Tubulin-specific chaperone A is a small helical protein that helps β-tubulin fold, and the version here comes from a flowering plant. The site was a stretch of helical surface mixing charged, polar and greasy side chains, and the binder was an antibody Fv. Every structure and outcome below was predicted by a model, and none was measured.

The target sequence: MATLRSLKIKTSTCKRIVKELHSYEKEVEREAAKTADMKDKGADPYDLKQQENVLAESRMMIPDCRKRLEAALEDLKGILAELLEESDEKEGPEIDEARNTIAEVEQVFETTQA

The starting antibody: VH: QVQLVQSGAEVKKPGASVKVSCKVSGYDDIGYNMHWVRQAPGKGLEWMGGFHSGSGKTIYAQKFQGRVTMTEDTSTDTAYMELSSLRSEDTAVYYCATSKPPRSWFTGLAPWGQGTLVTVSS VL: QSVVTQPPSVSAAPGQKVTISCSGSSSSISGPLASWYQQLPGTAPKLLIYDANKRPSGIPDRFSGSKSGTSATLGITGLQTGDEADYYCGTYDFPNKVWVFGGGTKLTVL

Numbering runs sequentially along each chain. Antibody residues are marked heavy or light, and all others belong to the target. The starting design served as the first lead.

The first variant swapped S to T at heavy position 104 and S to D at light position 27. In a word, the prediction was neutral. Heavy 104 gave up a faint touch on E27, while light 27 traded a backbone hydrogen bond to Y46 for a brush with Q50. Neither original contact seemed essential.

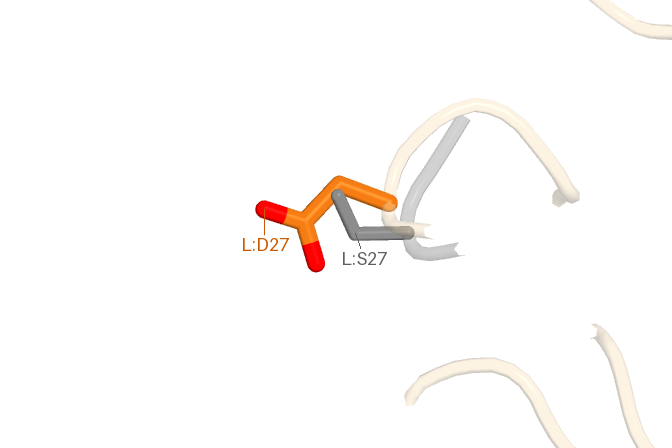
S to D at light position 27, with no target residue near enough to draw; close-ups show old side chains in gray, new ones in orange and target residues in blue. These views use one predicted model apiece and draw its polar contacts as dashes; only those that persist from model to model count as bonds in the text.

For S to N at heavy position 104 with Y to L at light position 92, the model expected binding to fall sharply. It could no longer place the antibody reliably. The original residues had only grazed E27 and E57, respectively, so their contacts did not explain the drop.

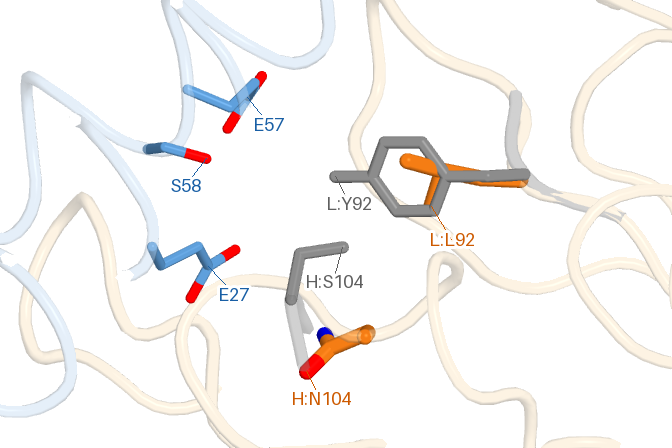
S to N at heavy 104 and Y to L at light 92, laid onto the earlier pose, with target E27, E57 and S58.

Next came I to R at heavy position 30, P to L at heavy 102, S to T at light 30 and P to Y at light 32. Binding was expected to increase, and this variant became the current lead. Heavy R30 replaced glancing contacts with a hydrogen bond to S23 and a salt bridge to E27. Heavy L102 left the target's R30 to nestle against Y24, E27, S58 and M61.

Light T30 added a hydrogen bond to Q50. Light Y32 kept proline's contacts with D47 and Q50, reached M38 and hydrogen-bonded to Q51, as suits a broad ring with a polar tip. Together these apparently outweighed a lost salt bridge between heavy D77 and R16, though no single swap could be credited.

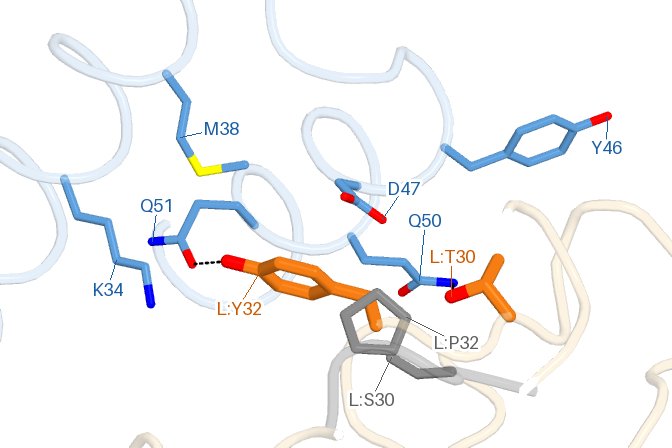
P to Y at light 32 and S to T at light 30, with target M38, Y46, D47, Q50 and Q51.

With G to P at heavy position 31 and T to Y at light position 30, the complex was predicted to be about as stable as before. Heavy P31 leaned more fully on E20. Light Y30 still lay against Y46 and Q50 but lacked threonine's hydrogen bond. Gains and losses may have cancelled, and the lead stayed.

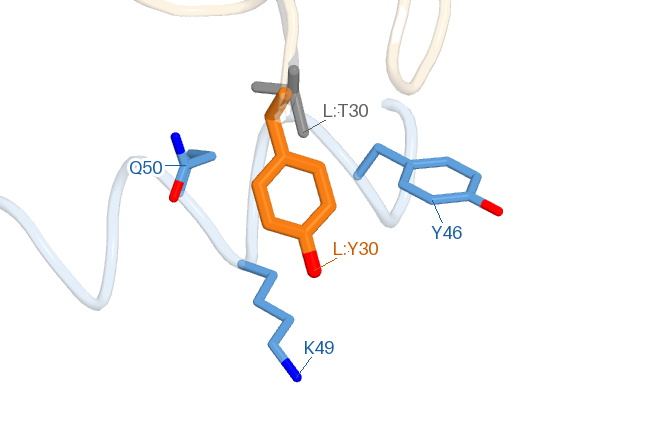
T to Y at light 30, with target Y46, K49 and Q50.

Computed for L to N at light position 33 and F to I at light position 94: much weaker binding. Light L33 and F94 had both covered V54. The polar asparagine hardly reached it, the isoleucine kept only N53 and E57, and the antibody shifted. Uncovering that greasy valine was a plausible cause.

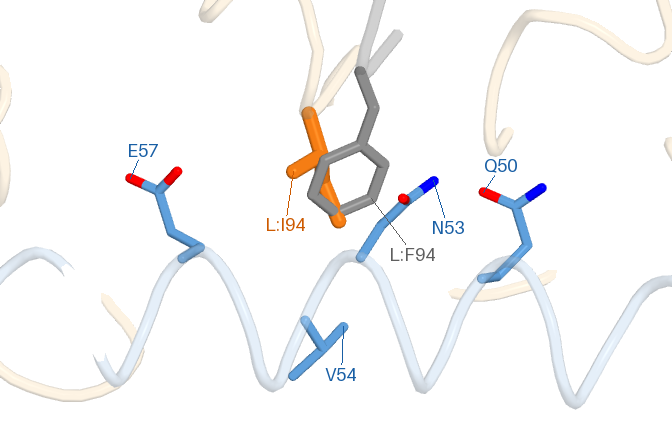
F to I at light 94, with target Q50, N53, V54 and E57.

For S to P at heavy position 55 and P to G at heavy position 101, the predicted verdict was better, and both swaps joined the current lead. Each actually shed contacts: heavy 55 left M61 and D64 to skim R68, and heavy 101 left Y24 to skim E27. However, heavy L102 gained a backbone hydrogen bond to E27, perhaps because a flexible glycine next door let the loop settle.

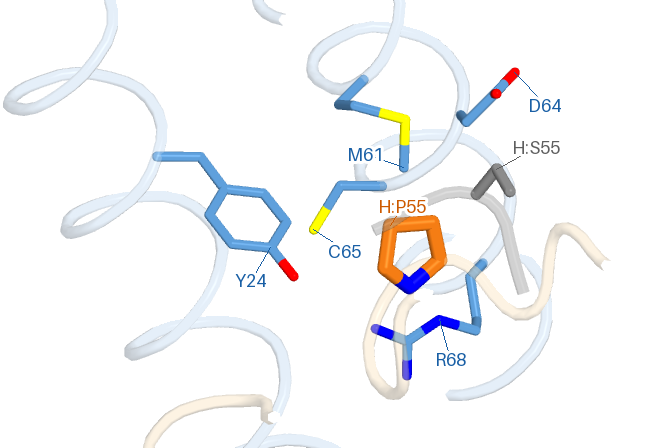
S to P at heavy 55, with target Y24, M61, D64 and R68.

The next variant combined Y to S at heavy position 27, G to Q at heavy 101, L to E at light 33 and F to H at light 94. The model expected binding to plunge and found no trustworthy arrangement for the complex. The blame could not be divided, but the hydrophobic pair over V54 had again been replaced, this time by a charge and a polar ring.

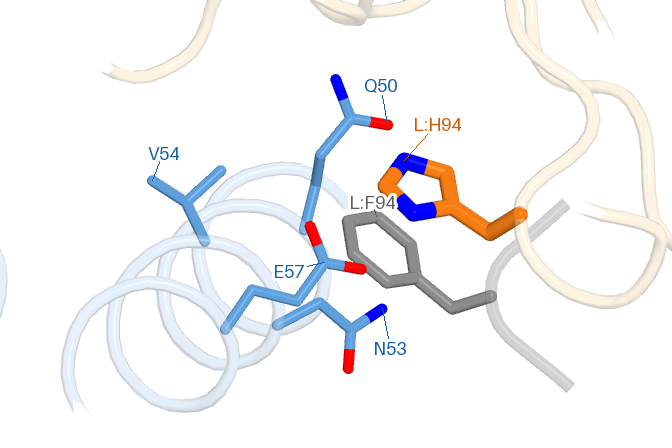
F to H at light 94, with target Q50, N53, V54 and E57.

Once G to R at heavy position 101 and G to E at heavy position 108 went in, binding was expected to decrease. Heavy R101 met Y24 and formed a salt bridge with E20, but also brought its positive charge near R68. Heavy L102 lost its bond to E27, and heavy R103 its bond to Q51. Heavy 108 stayed clear of the target, so a disturbed loop may have cost more than the salt bridge earned.

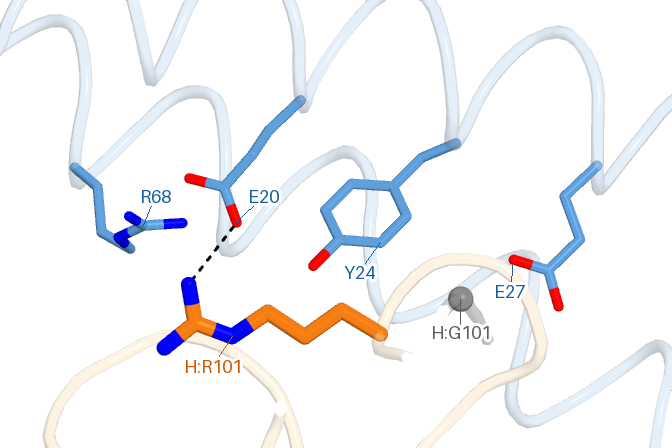
G to R at heavy 101, with target E20, Y24, E27 and R68.

Given P to L at heavy position 55 and Y to E at light position 32, the modelled complex was far less stable. Heavy L55 picked up M61. Light E32 paired with K34, but it surrendered tyrosine's broad contact and its bond to Q51, and sat near the negative D47. That exchange looked the likelier culprit.

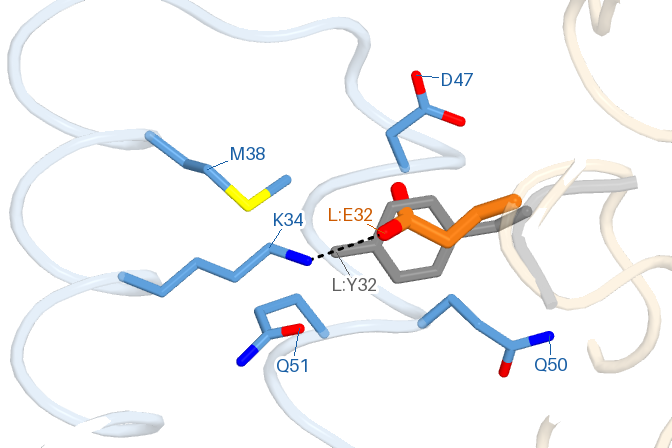
Y to E at light 32, with target K34, M38, D47, Q50 and Q51.

Computed for H to I at heavy position 52 and G to Q at heavy position 108: tighter binding. This variant became the current lead. Heavy I52 rested on M61 as histidine had, plausibly a better match for the greasy methionine, while heavy 108 still made no lasting contact. Nearby, heavy S53 gained a hydrogen bond to E20, the heavy G54 backbone gained one to Y24, and heavy K57 settled against D64. The benefit may have come from reseating this whole loop, CDR-H2.

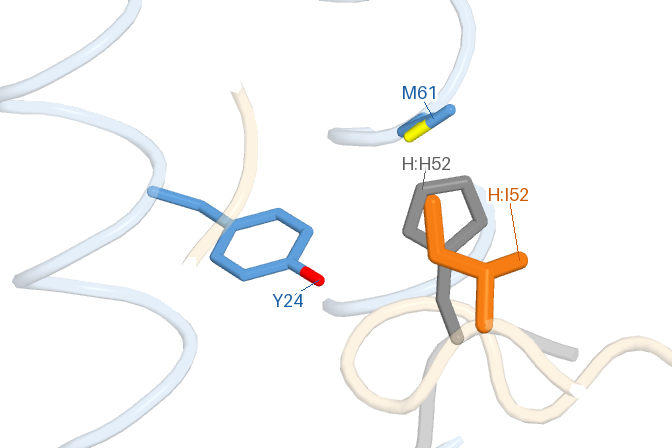
H to I at heavy 52, with target Y24 and M61.

Then came K to Y at heavy position 57, L to Y at heavy 102, Y to T at light 32 and L to F at light 33. The prediction, in short, was much worse. Heavy Y57 could not keep lysine's salt bridge to D64. Heavy Y102 bonded to the backbone of E57 and S58 but lost Y24 and the bond to E27. The shorter light T32 bonded to D47 yet missed M38 and Q51. Light F33 kept V54 and added Q50, so an exposed valine was not the explanation here.

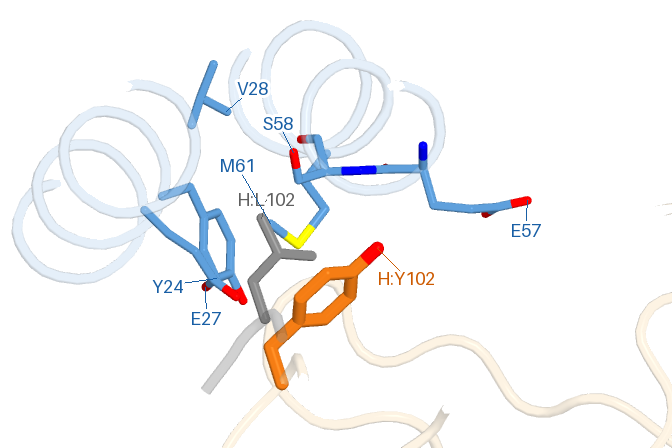
L to Y at heavy 102, with target Y24, E27, E57, S58 and M61.

For G to Q at heavy position 54 and F to I at heavy position 106, the model expected binding to drop steeply. The glycine backbone had hydrogen-bonded to E20, Y24 and R68, whereas glutamine merely leaned on E20 and Y24, suggesting little room for a side chain. Heavy I106 kept V54 but fell short of E57 and M61, which the ring had spanned.

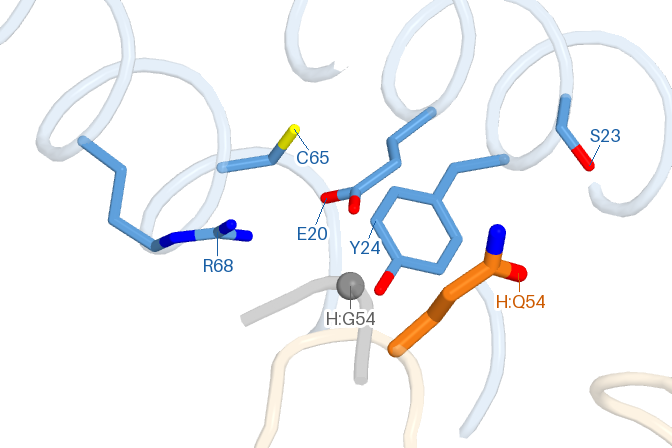
G to Q at heavy 54, with target E20, Y24 and R68.

With G to D at heavy position 54, P to E at heavy 55, S to T at light 27 and Y to W at light 32, binding was expected to decline. Heavy D54 found a salt bridge with R16, but lost the backbone bonds and sat near the like-charged E20. Heavy E55 gave up Y24, M61 and D64, which proline had come to touch in the current lead. Light T27 leaned on Y46, and light W32 kept tyrosine's contacts and added K34, so the trouble probably lay in the heavy chain.

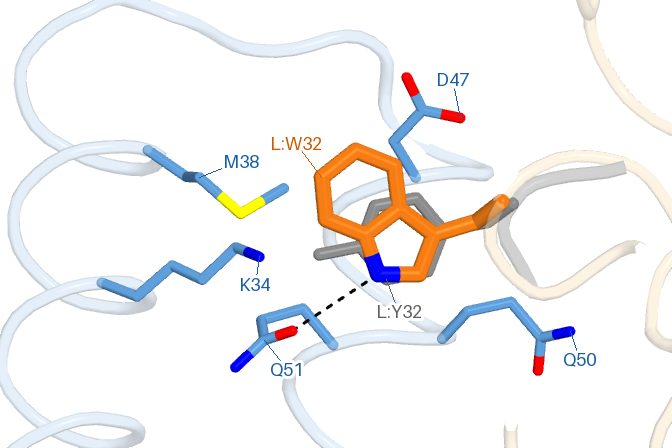
Y to W at light 32, with target K34, M38, D47, Q50 and Q51.

After L to T at light position 33 and Y to T at light position 92, the complex was predicted to be much less stable. Light 33 let go of V54, light 92 lost a faint touch on Q50, and the antibody shifted, breaking heavy-chain contacts with K19, E20 and M61. Both variants that replaced light Y92 fared badly, so it may have supported the loops around it.

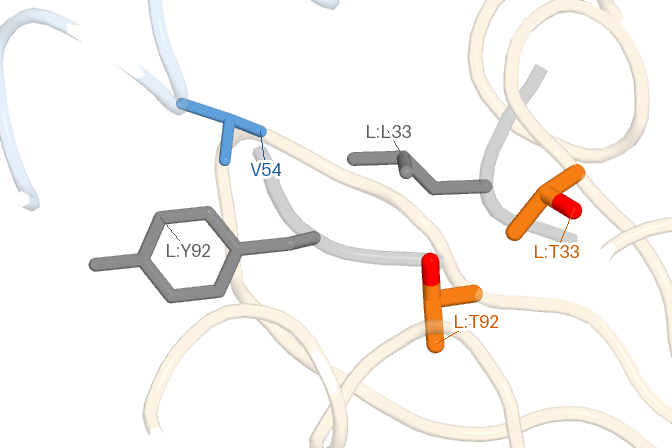
L to T at light 33 and Y to T at light 92, with target V54.

The best design was therefore the lead that gained I at heavy 52 and Q at heavy 108. It also carried heavy R30, P55, G101 and L102 and light T30 and Y32. It was predicted to bind far better than the start, through a confidently modelled interface.

Its sequence: VH: QVQLVQSGAEVKKPGASVKVSCKVSGYDDRGYNMHWVRQAPGKGLEWMGGFISGPGKTIYAQKFQGRVTMTEDTSTDTAYMELSSLRSEDTAVYYCATSKGLRSWFTQLAPWGQGTLVTVSS VL: QSVVTQPPSVSAAPGQKVTISCSGSSSSITGYLASWYQQLPGTAPKLLIYDANKRPSGIPDRFSGSKSGTSATLGITGLQTGDEADYYCGTYDFPNKVWVFGGGTKLTVL

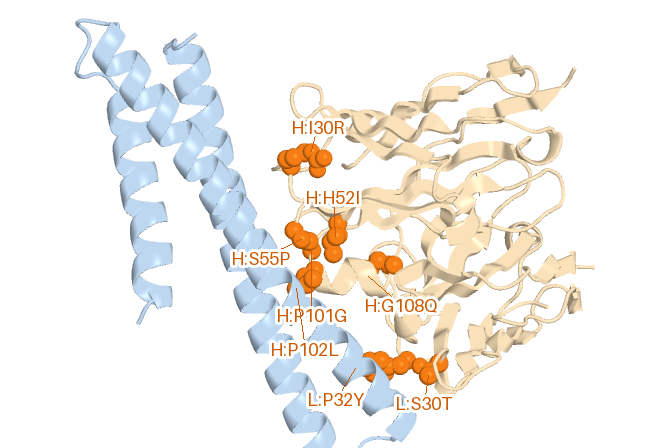
The final complex, with the target in pale blue, the antibody in pale orange and side chains changed from the start as orange spheres.

Since swaps always came in groups, the lessons for single positions remain inferences. The predictions favored hydrophobic cover for Y24, V54 and M61, supplied by heavy I52, P55, L102 and F106 and light L33 and F94. They favored a large aromatic able to hydrogen-bond to Q51 at light 32, while light 30 tolerated several side chains. Glycine was preferred at heavy 54, where the backbone bonded to the target, and at heavy 101, where flexibility seemed useful. Around this core, opposite charges paired up: heavy D29 with K19, heavy R103 with E31, heavy K57 with D64, light K67 with D47 and light K97 with E57.

The predictions argued against polar replacements over V54, shrinking the rings at light 32, 92 and 94 or heavy 106, and crowding either glycine. They also warned against chasing a salt bridge that puts the new charge beside a like one, as happened near R68, D47 and E20.